The target, a UspA-family nucleotide-binding protein from Nitrososphaeria, has the sequence: MNDNKSNILVPFDATELSVKALDKARDLAANQSSTIIVLYIIDDTSFYPQEIAKFISNLDDLDKARHYYEKSIREGAEIMIGNEVDRLTHEGVAAKSIIRVGHPADEILTVSKEENSSMIVMGSSGSLKKRHDRKGIGSISRWISEVATCPVVLVR

The starting design, an 82-residue minibinder, has the sequence: QNLYMFSPEVLEPNKKLLYNQVMIIANRRGIETDVSEDDPLEEIMKKIVKAFKDDKDLLRAFARFIRKHLGPEAAEAFLSLI

A model of the two together, with the target as the first chain:
Amino acid sequence: MNDNKSNILVPFDATELSVKALDKARDLAANQSSTIIVLYIIDDTSFYPQEIAKFISNLDDLDKARHYYEKSIREGAEIMIGNEVDRLTHEGVAAKSIIRVGHPADEILTVSKEENSSMIVMGSSGSLKKRHDRKGIGSISRWISEVATCPVVLVR
Amino acid sequence: QNLYMFSPEVLEPNKKLLYNQVMIIANRRGIETDVSEDDPLEEIMKKIVKAFKDDKDLLRAFARFIRKHLGPEAAEAFLSLI
């Protein structure tokens, strides 16, 4: 029985910072024979777009619309992170993908434990819109840094 | 730069999502439309405008959906049809 494999968990939301985090993890994995786990979280606090929802008054129709929305978002995510796994594999780094639905912080911590991750590499925030705050660390990144039981690398 | 990869493969599920939302609303309203899941995006957008031309608030809601999930160029094209 061999339990010595090392997994680097990378939460990925296709922002520029998450791509930088993935690239950083690639560099770390190449030097340590680690496997990269690309984790995409469909945030379950993201409701079906309210702009269209107000035009759907029937509750069964609304449930159907939400189901299609979640299914389509999952399909898009599967293609996108599959492309990233394929890229990493072609660059010689072992990688796999995981998709979860839930609150991002909860899912990151849960998957980290399930996969016995040795390290989490993530963007310092989920947005590149504005950086006028000296701290620059998003709430999820801060929380993960405080409660994770493995090293956390924040990429700026 | 907010970088989100919009390859044709990634956009196809969002095009299908747009189609499904159109059909849910059109069917409930009893509006017949010839929108097809296999239509090019541009044709879907034209058919949306035709089907819902009397509901400008819904058309603007679709424009915002298109911008978020299919990109700003598609949204501007849609708005030009309204």

The site is largely helical. The binder's first helix lies along the target from D61 to I79, crossing the rings of Y68 and Y69. Its third helix meets a target patch where hydrophobic I52 and F55 sit beside acidic E51, and its N-terminal loop reaches target A14, E16 and M80. All structures and binding effects described here are computed, and experiments might show something different.

The first variant carries F65->V, in the binder's third helix, and is predicted to strengthen binding. The phenylalanine rests against target P49 and I52, whereas the smaller valine meets E51. Binder K68 gains a salt bridge to that glutamate and binder I25 reaches target I52, although binder L17 and Q21 lose touch with target Y68 and Y48, respectively. Removing the ring may let the helices settle more comfortably around this target loop. The variant becomes the running best.

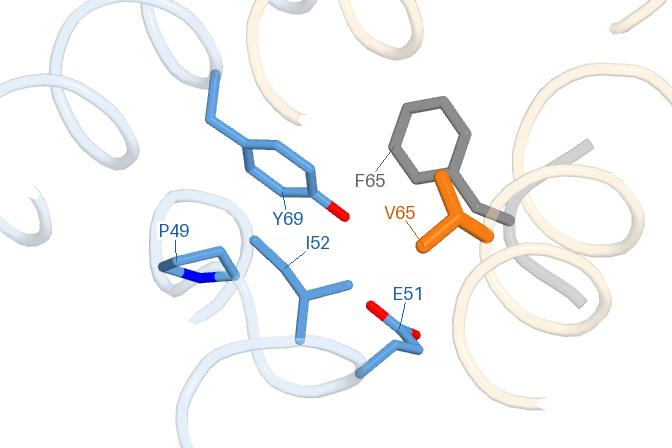
F65->V beside target P49, E51, I52 and Y69, with the old side chain gray, the new one orange and target residues blue. Throughout, dashed lines are the polar contacts of just the one model drawn; the text follows the consensus of the predictions, so the two can differ.

A61->G, one turn back along the same helix, is predicted to be very harmful. The alanine's methyl group touches target F55, and without it no reliable bound arrangement emerges. Glycine both removes a hydrophobic contact and tends to loosen a helix, so either effect could be responsible.

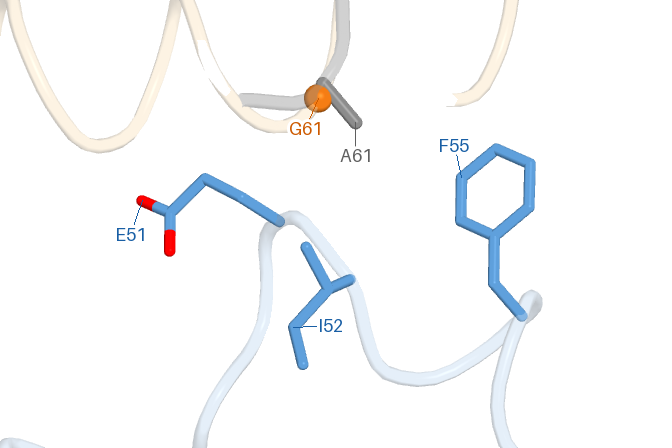
A61->G, overlaid on the earlier pose, near target E51, I52 and F55.

In the first helix, I25->Y is predicted to weaken binding sharply. The isoleucine nestles against target I52 and I56, a good match of branched hydrocarbon side chains. The tyrosine variant cannot be placed with confidence, perhaps because this spot has no room for a long ring with a polar tip.

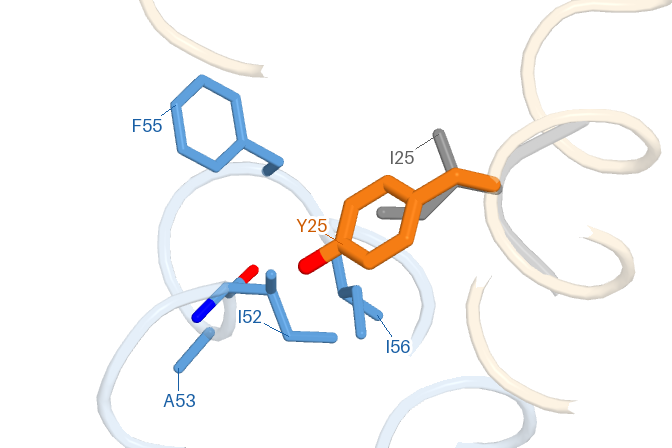
I25->Y, overlaid on the earlier pose, among target I52, A53, F55 and I56.

The swap D57->E, in the third helix, is predicted to be harmless, leaving binding about the same. Both acids lean on target F55, and the longer glutamate also forms a salt bridge with target K54. Such a pair may earn little when water competes for the charges and flexible side chains must hold still. The running best keeps D57.

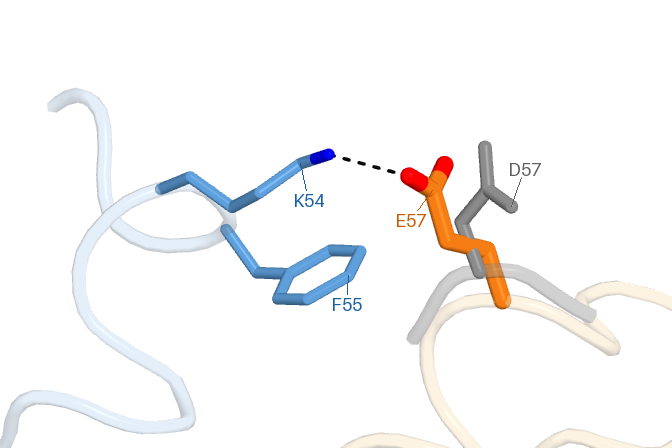
D57->E with target K54 and F55.

With N20->K, in the first helix, predicted binding is much weaker. The asparagine lies against target Y68, while the lysine variant has no dependable placement. Lysine can ordinarily lay its hydrocarbon stem along an aromatic ring, so the old contact does not explain the loss.

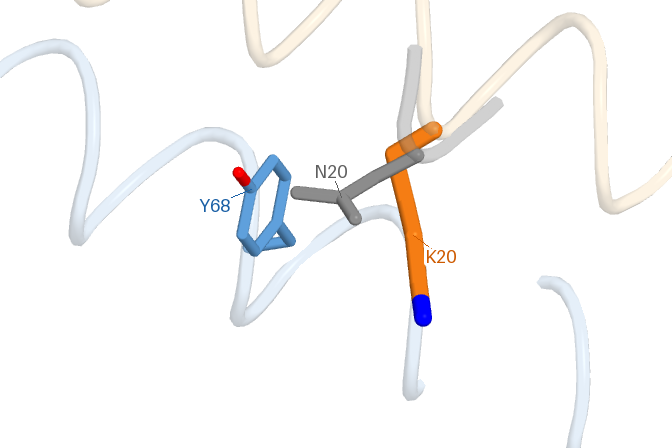
N20->K next to target Y68.

D55->V, in the binder loop leading into the third helix, is predicted to do considerable harm. The aspartate only grazes target F55, yet the modelled complex becomes uncertain with valine. Aspartate often stabilizes turns and helix starts, which suggests a role in shaping the binder itself.

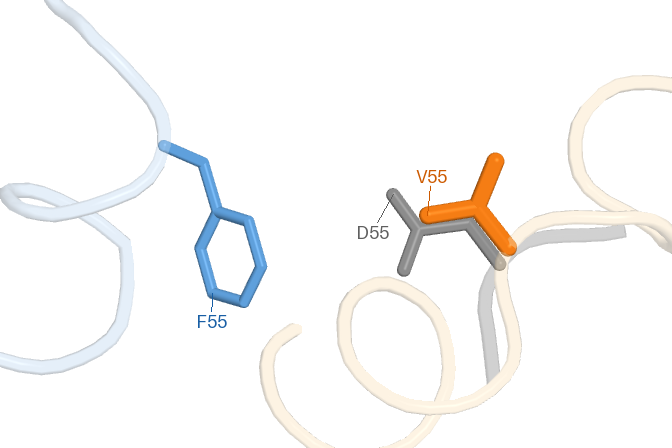
D55->V, overlaid on the earlier pose, near target F55.

The next variant combines L3->M in the N-terminal loop with K68->H in the third helix, and is predicted to weaken binding greatly. In the running best, L3 touches target T15 and E16 and makes a backbone hydrogen bond to A14, while binder K68 pairs with target E51. The variant yields no trustworthy complex. A shorter, mostly neutral histidine would probably give up the salt bridge, but the effects of the two swaps cannot be separated.

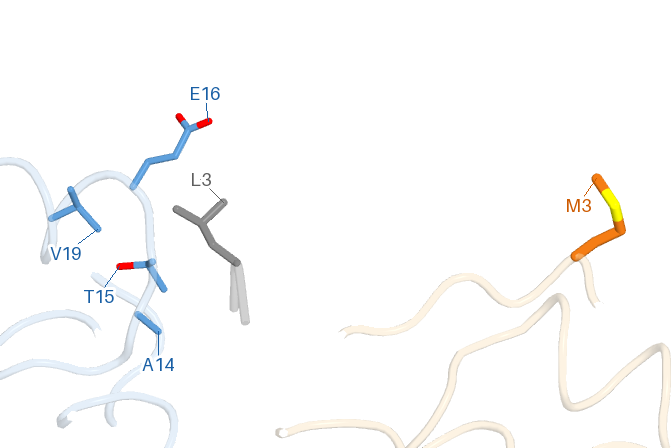
L3->M, overlaid on the earlier pose, with target A14, T15, E16 and V19.

Together, P13->V and N20->K, both in the first helix, are predicted to be helpful. Valine keeps the proline's contacts with target S72 and E75, but drops the one with I79 and a backbone hydrogen bond to S72. Lysine lies on target Y68 as asparagine does, and binder L17 regains that ring. In the binder's loop, L3 loses its hydrogen bond to target A14, and Y4 parts from target M80 and E84.

Since N20->K alone is predicted to be very harmful in the same background, V13 evidently changes how the lysine is tolerated. Replacing proline may give a more regular helix that presents residues 17 and 20 differently, though the value of valine alone is untested. Both swaps enter the running best.

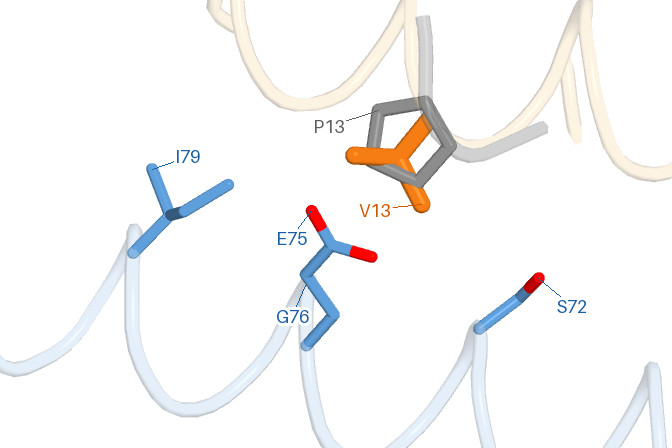
P13->V facing target S72, E75, G76 and I79.

F62->Y, in the third helix, is predicted to weaken binding. Either ring contacts target I52. The differences appear at target Y69, which gains a hydrogen bond from binder H69 and loses its contact with binder Q21. The added hydroxyl may be awkward in hydrophobic surroundings and nudge the helices, and F62 stays.

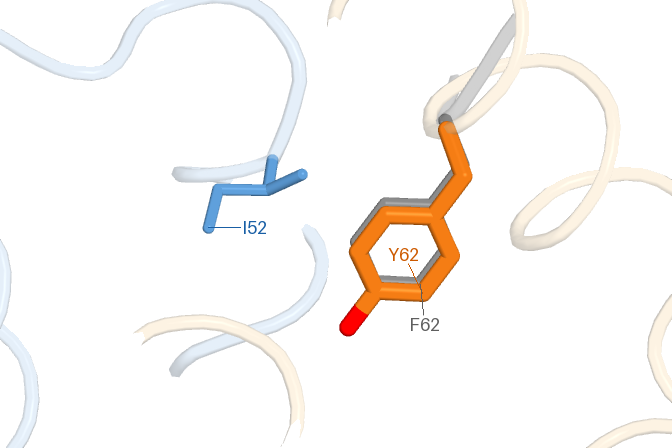
F62->Y against target I52.

For I24->K, in the first helix, the prediction is a large loss of binding. Isoleucine fits among target D61, K64, A65 and Y68, and with lysine no convincing fit is found. Although target D61 offers an opposite charge, the swap probably sacrifices snug, branched packing and brings a positive charge close to target K64.

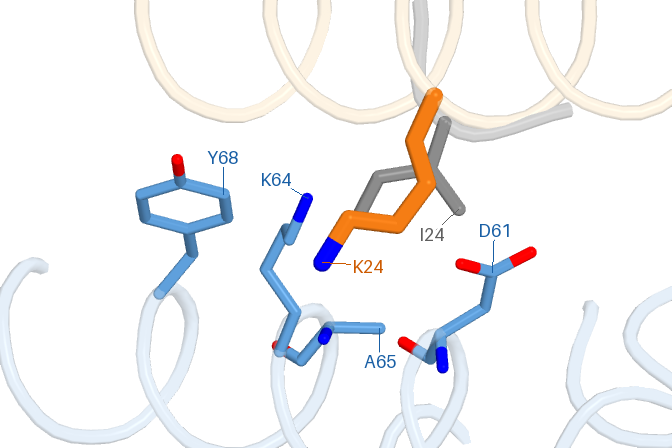
I24->K, overlaid on the earlier pose, amid target D61, K64, A65 and Y68.

Pairing M5->T in the N-terminal loop with H69->M in the third helix is predicted to be very harmful. Binder M5 rests on target A14 and binder H69 brushes target Y69, but neither replacement keeps a steady contact. Binder Q21 also leaves target I52, A65 and Y69 for Y48, while binder V65 picks up I52. The cost may lie in this wider rearrangement, and neither swap can be singled out.

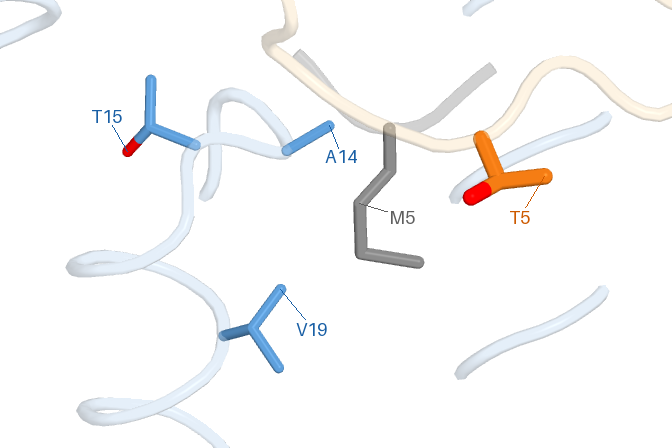
M5->T near target A14, T15 and V19.

V10->M, early in the first helix, is predicted to weaken binding severely. Valine touches target I79, whereas methionine reaches I73 and G76, and the binder shifts on the target. New contacts form, including binder E9 with target M80, but binder V13 loses target E75 and binder Q21 loses target A65 and Y69. The longer side chain seems to lever the helix out of its seat.

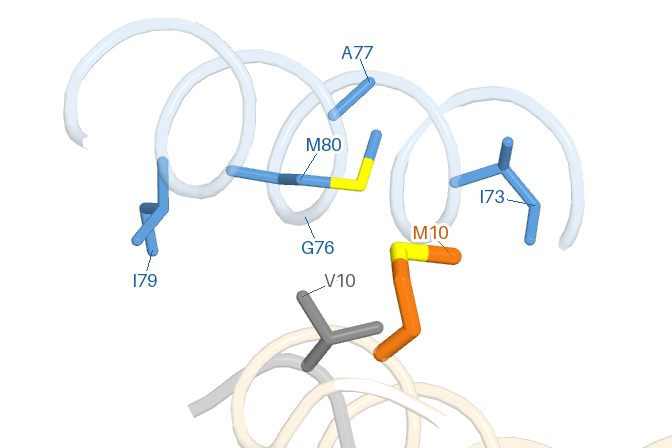
V10->M with target I73, G76, A77, I79 and M80.

In the loop before the third helix, D55->N is predicted to be strongly harmful. Asparagine skims target F55 just as aspartate does. Binder R29, A61 and V65 gain contacts with target F55, E51 and I52, respectively, but binder Q21 again loses target I52, A65 and Y69. Because both valine and the similarly shaped asparagine fare poorly, the negative charge may be what matters, possibly by holding the binder's helices in position.

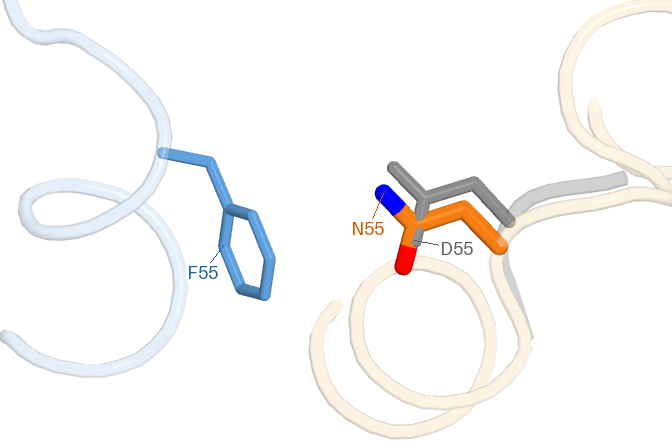
D55->N beside target F55.

S7->P, in the loop just ahead of the first helix, is predicted to strengthen binding. Serine makes only glancing contact with target I79 and N83, while proline sits against M80. Binder F6 also reaches that methionine, and binder Y4 and V10 gain target T15 and G76, respectively. Proline's nonpolar ring suits methionine, and its restricted backbone may steady the neighboring residues. The running best takes up this swap.

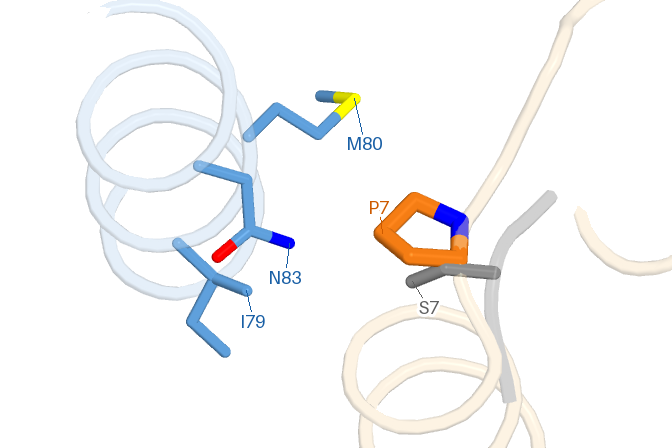
S7->P near target I79, M80 and N83.

A77->Y, in the fourth helix, is predicted to be harmful. Neither residue has a lasting contact with the target. Elsewhere, binder H69 gains packing and a hydrogen bond with target Y69, and binder Q21 loses target A65. These contacts offer no clear explanation, and the effect is presumably indirect.

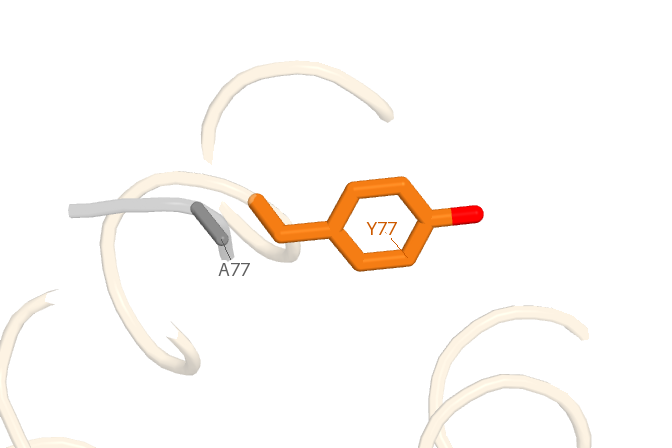
A77->Y, with no target residue close enough to be drawn.

Made on the current running best, D57->E is predicted to leave binding essentially unchanged. Glutamate retains target F55 and adds both packing and a salt bridge with target K54. As before, the extra charge pair seems to cost about as much as it earns, and the swap is not kept.

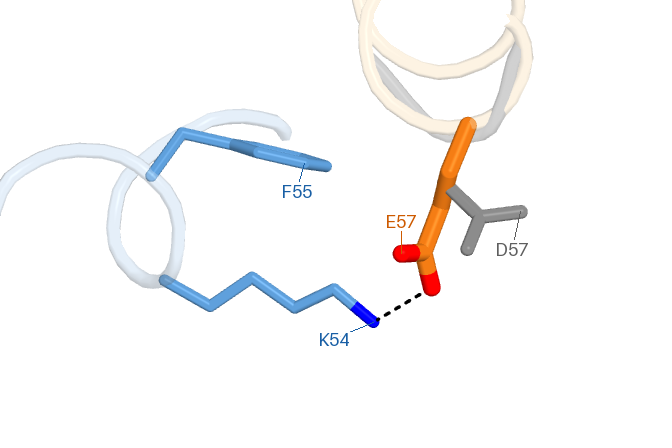
D57->E alongside target K54 and F55.

A variant with L17->E and K20->E, both in the first helix, is predicted to bind far more weakly. Leucine lies across target Y68, Y69 and S72, and lysine flanks Y68. With the glutamates, the binder has no well-defined position. Burying a carboxylate in place of leucine is a likely penalty, though the change at position 20 may contribute as well.

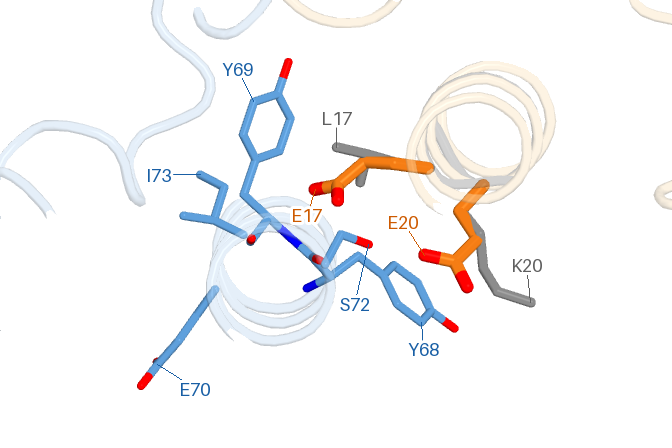
L17->E and K20->E, overlaid on the earlier pose, opposite target Y68, Y69 and S72.

L58->A, in the third helix, is predicted to weaken binding greatly. Leucine presses against target F55, and the alanine variant gives no credible bound structure. A methyl group is probably too short to cover the ring, and it may leave a gap within the binder too.

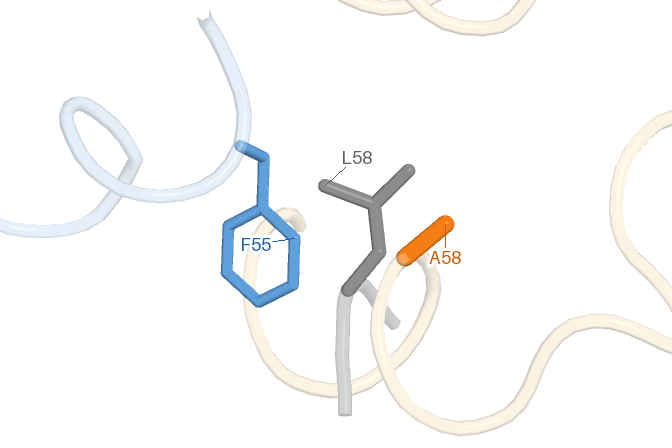
L58->A, overlaid on the earlier pose, next to target F55.

The best design overall carries S7->P, P13->V, N20->K and F65->V. Its interface is modelled with confidence, and it is predicted to bind far more strongly than the starting design.

Its sequence is: QNLYMFPPEVLEVNKKLLYKQVMIIANRRGIETDVSEDDPLEEIMKKIVKAFKDDKDLLRAFARVIRKHLGPEAAEAFLSLI

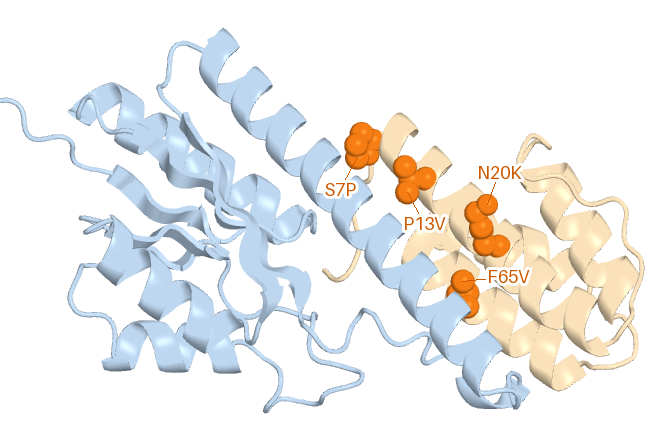
The final complex, with the target pale blue, the binder pale orange and the side chains that differ from the start as orange spheres.

The predictions favor a binder that meets this target with closely sized, mostly nonpolar side chains. On the first helix, that means compact valines at 10 and 13 along target S72 to M80, L17 against target Y68 and Y69, I24 against target A65 and Y68, and I25 against target I52 and I56. Binder K20 is favored only in the company of V13. Binder Q21 spans target I52, A65 and Y69, and losing some of that packing repeatedly accompanies weaker predicted binding. On the third helix, L58 and A61 cover target F55, F62 meets target I52, and valine is preferred to phenylalanine at 65. In the N-terminal loop, proline at 7 suits target M80, while at the other end of the site binder R28 and K68 supply positive partners for target D61 and E51.

The predictions disfavor extra bulk at binder positions 10, 25 and 77, a hydroxyl on F62, and smaller side chains at 58 and 61. They also disfavor lysine at 24, paired glutamates at 17 and 20, and valine or asparagine in place of D55, despite its slight contact with the target. An added salt bridge to target K54 brings no predicted gain, so preserving the fit of the hydrophobic surfaces appears to matter more than adding a charge pair at the edge.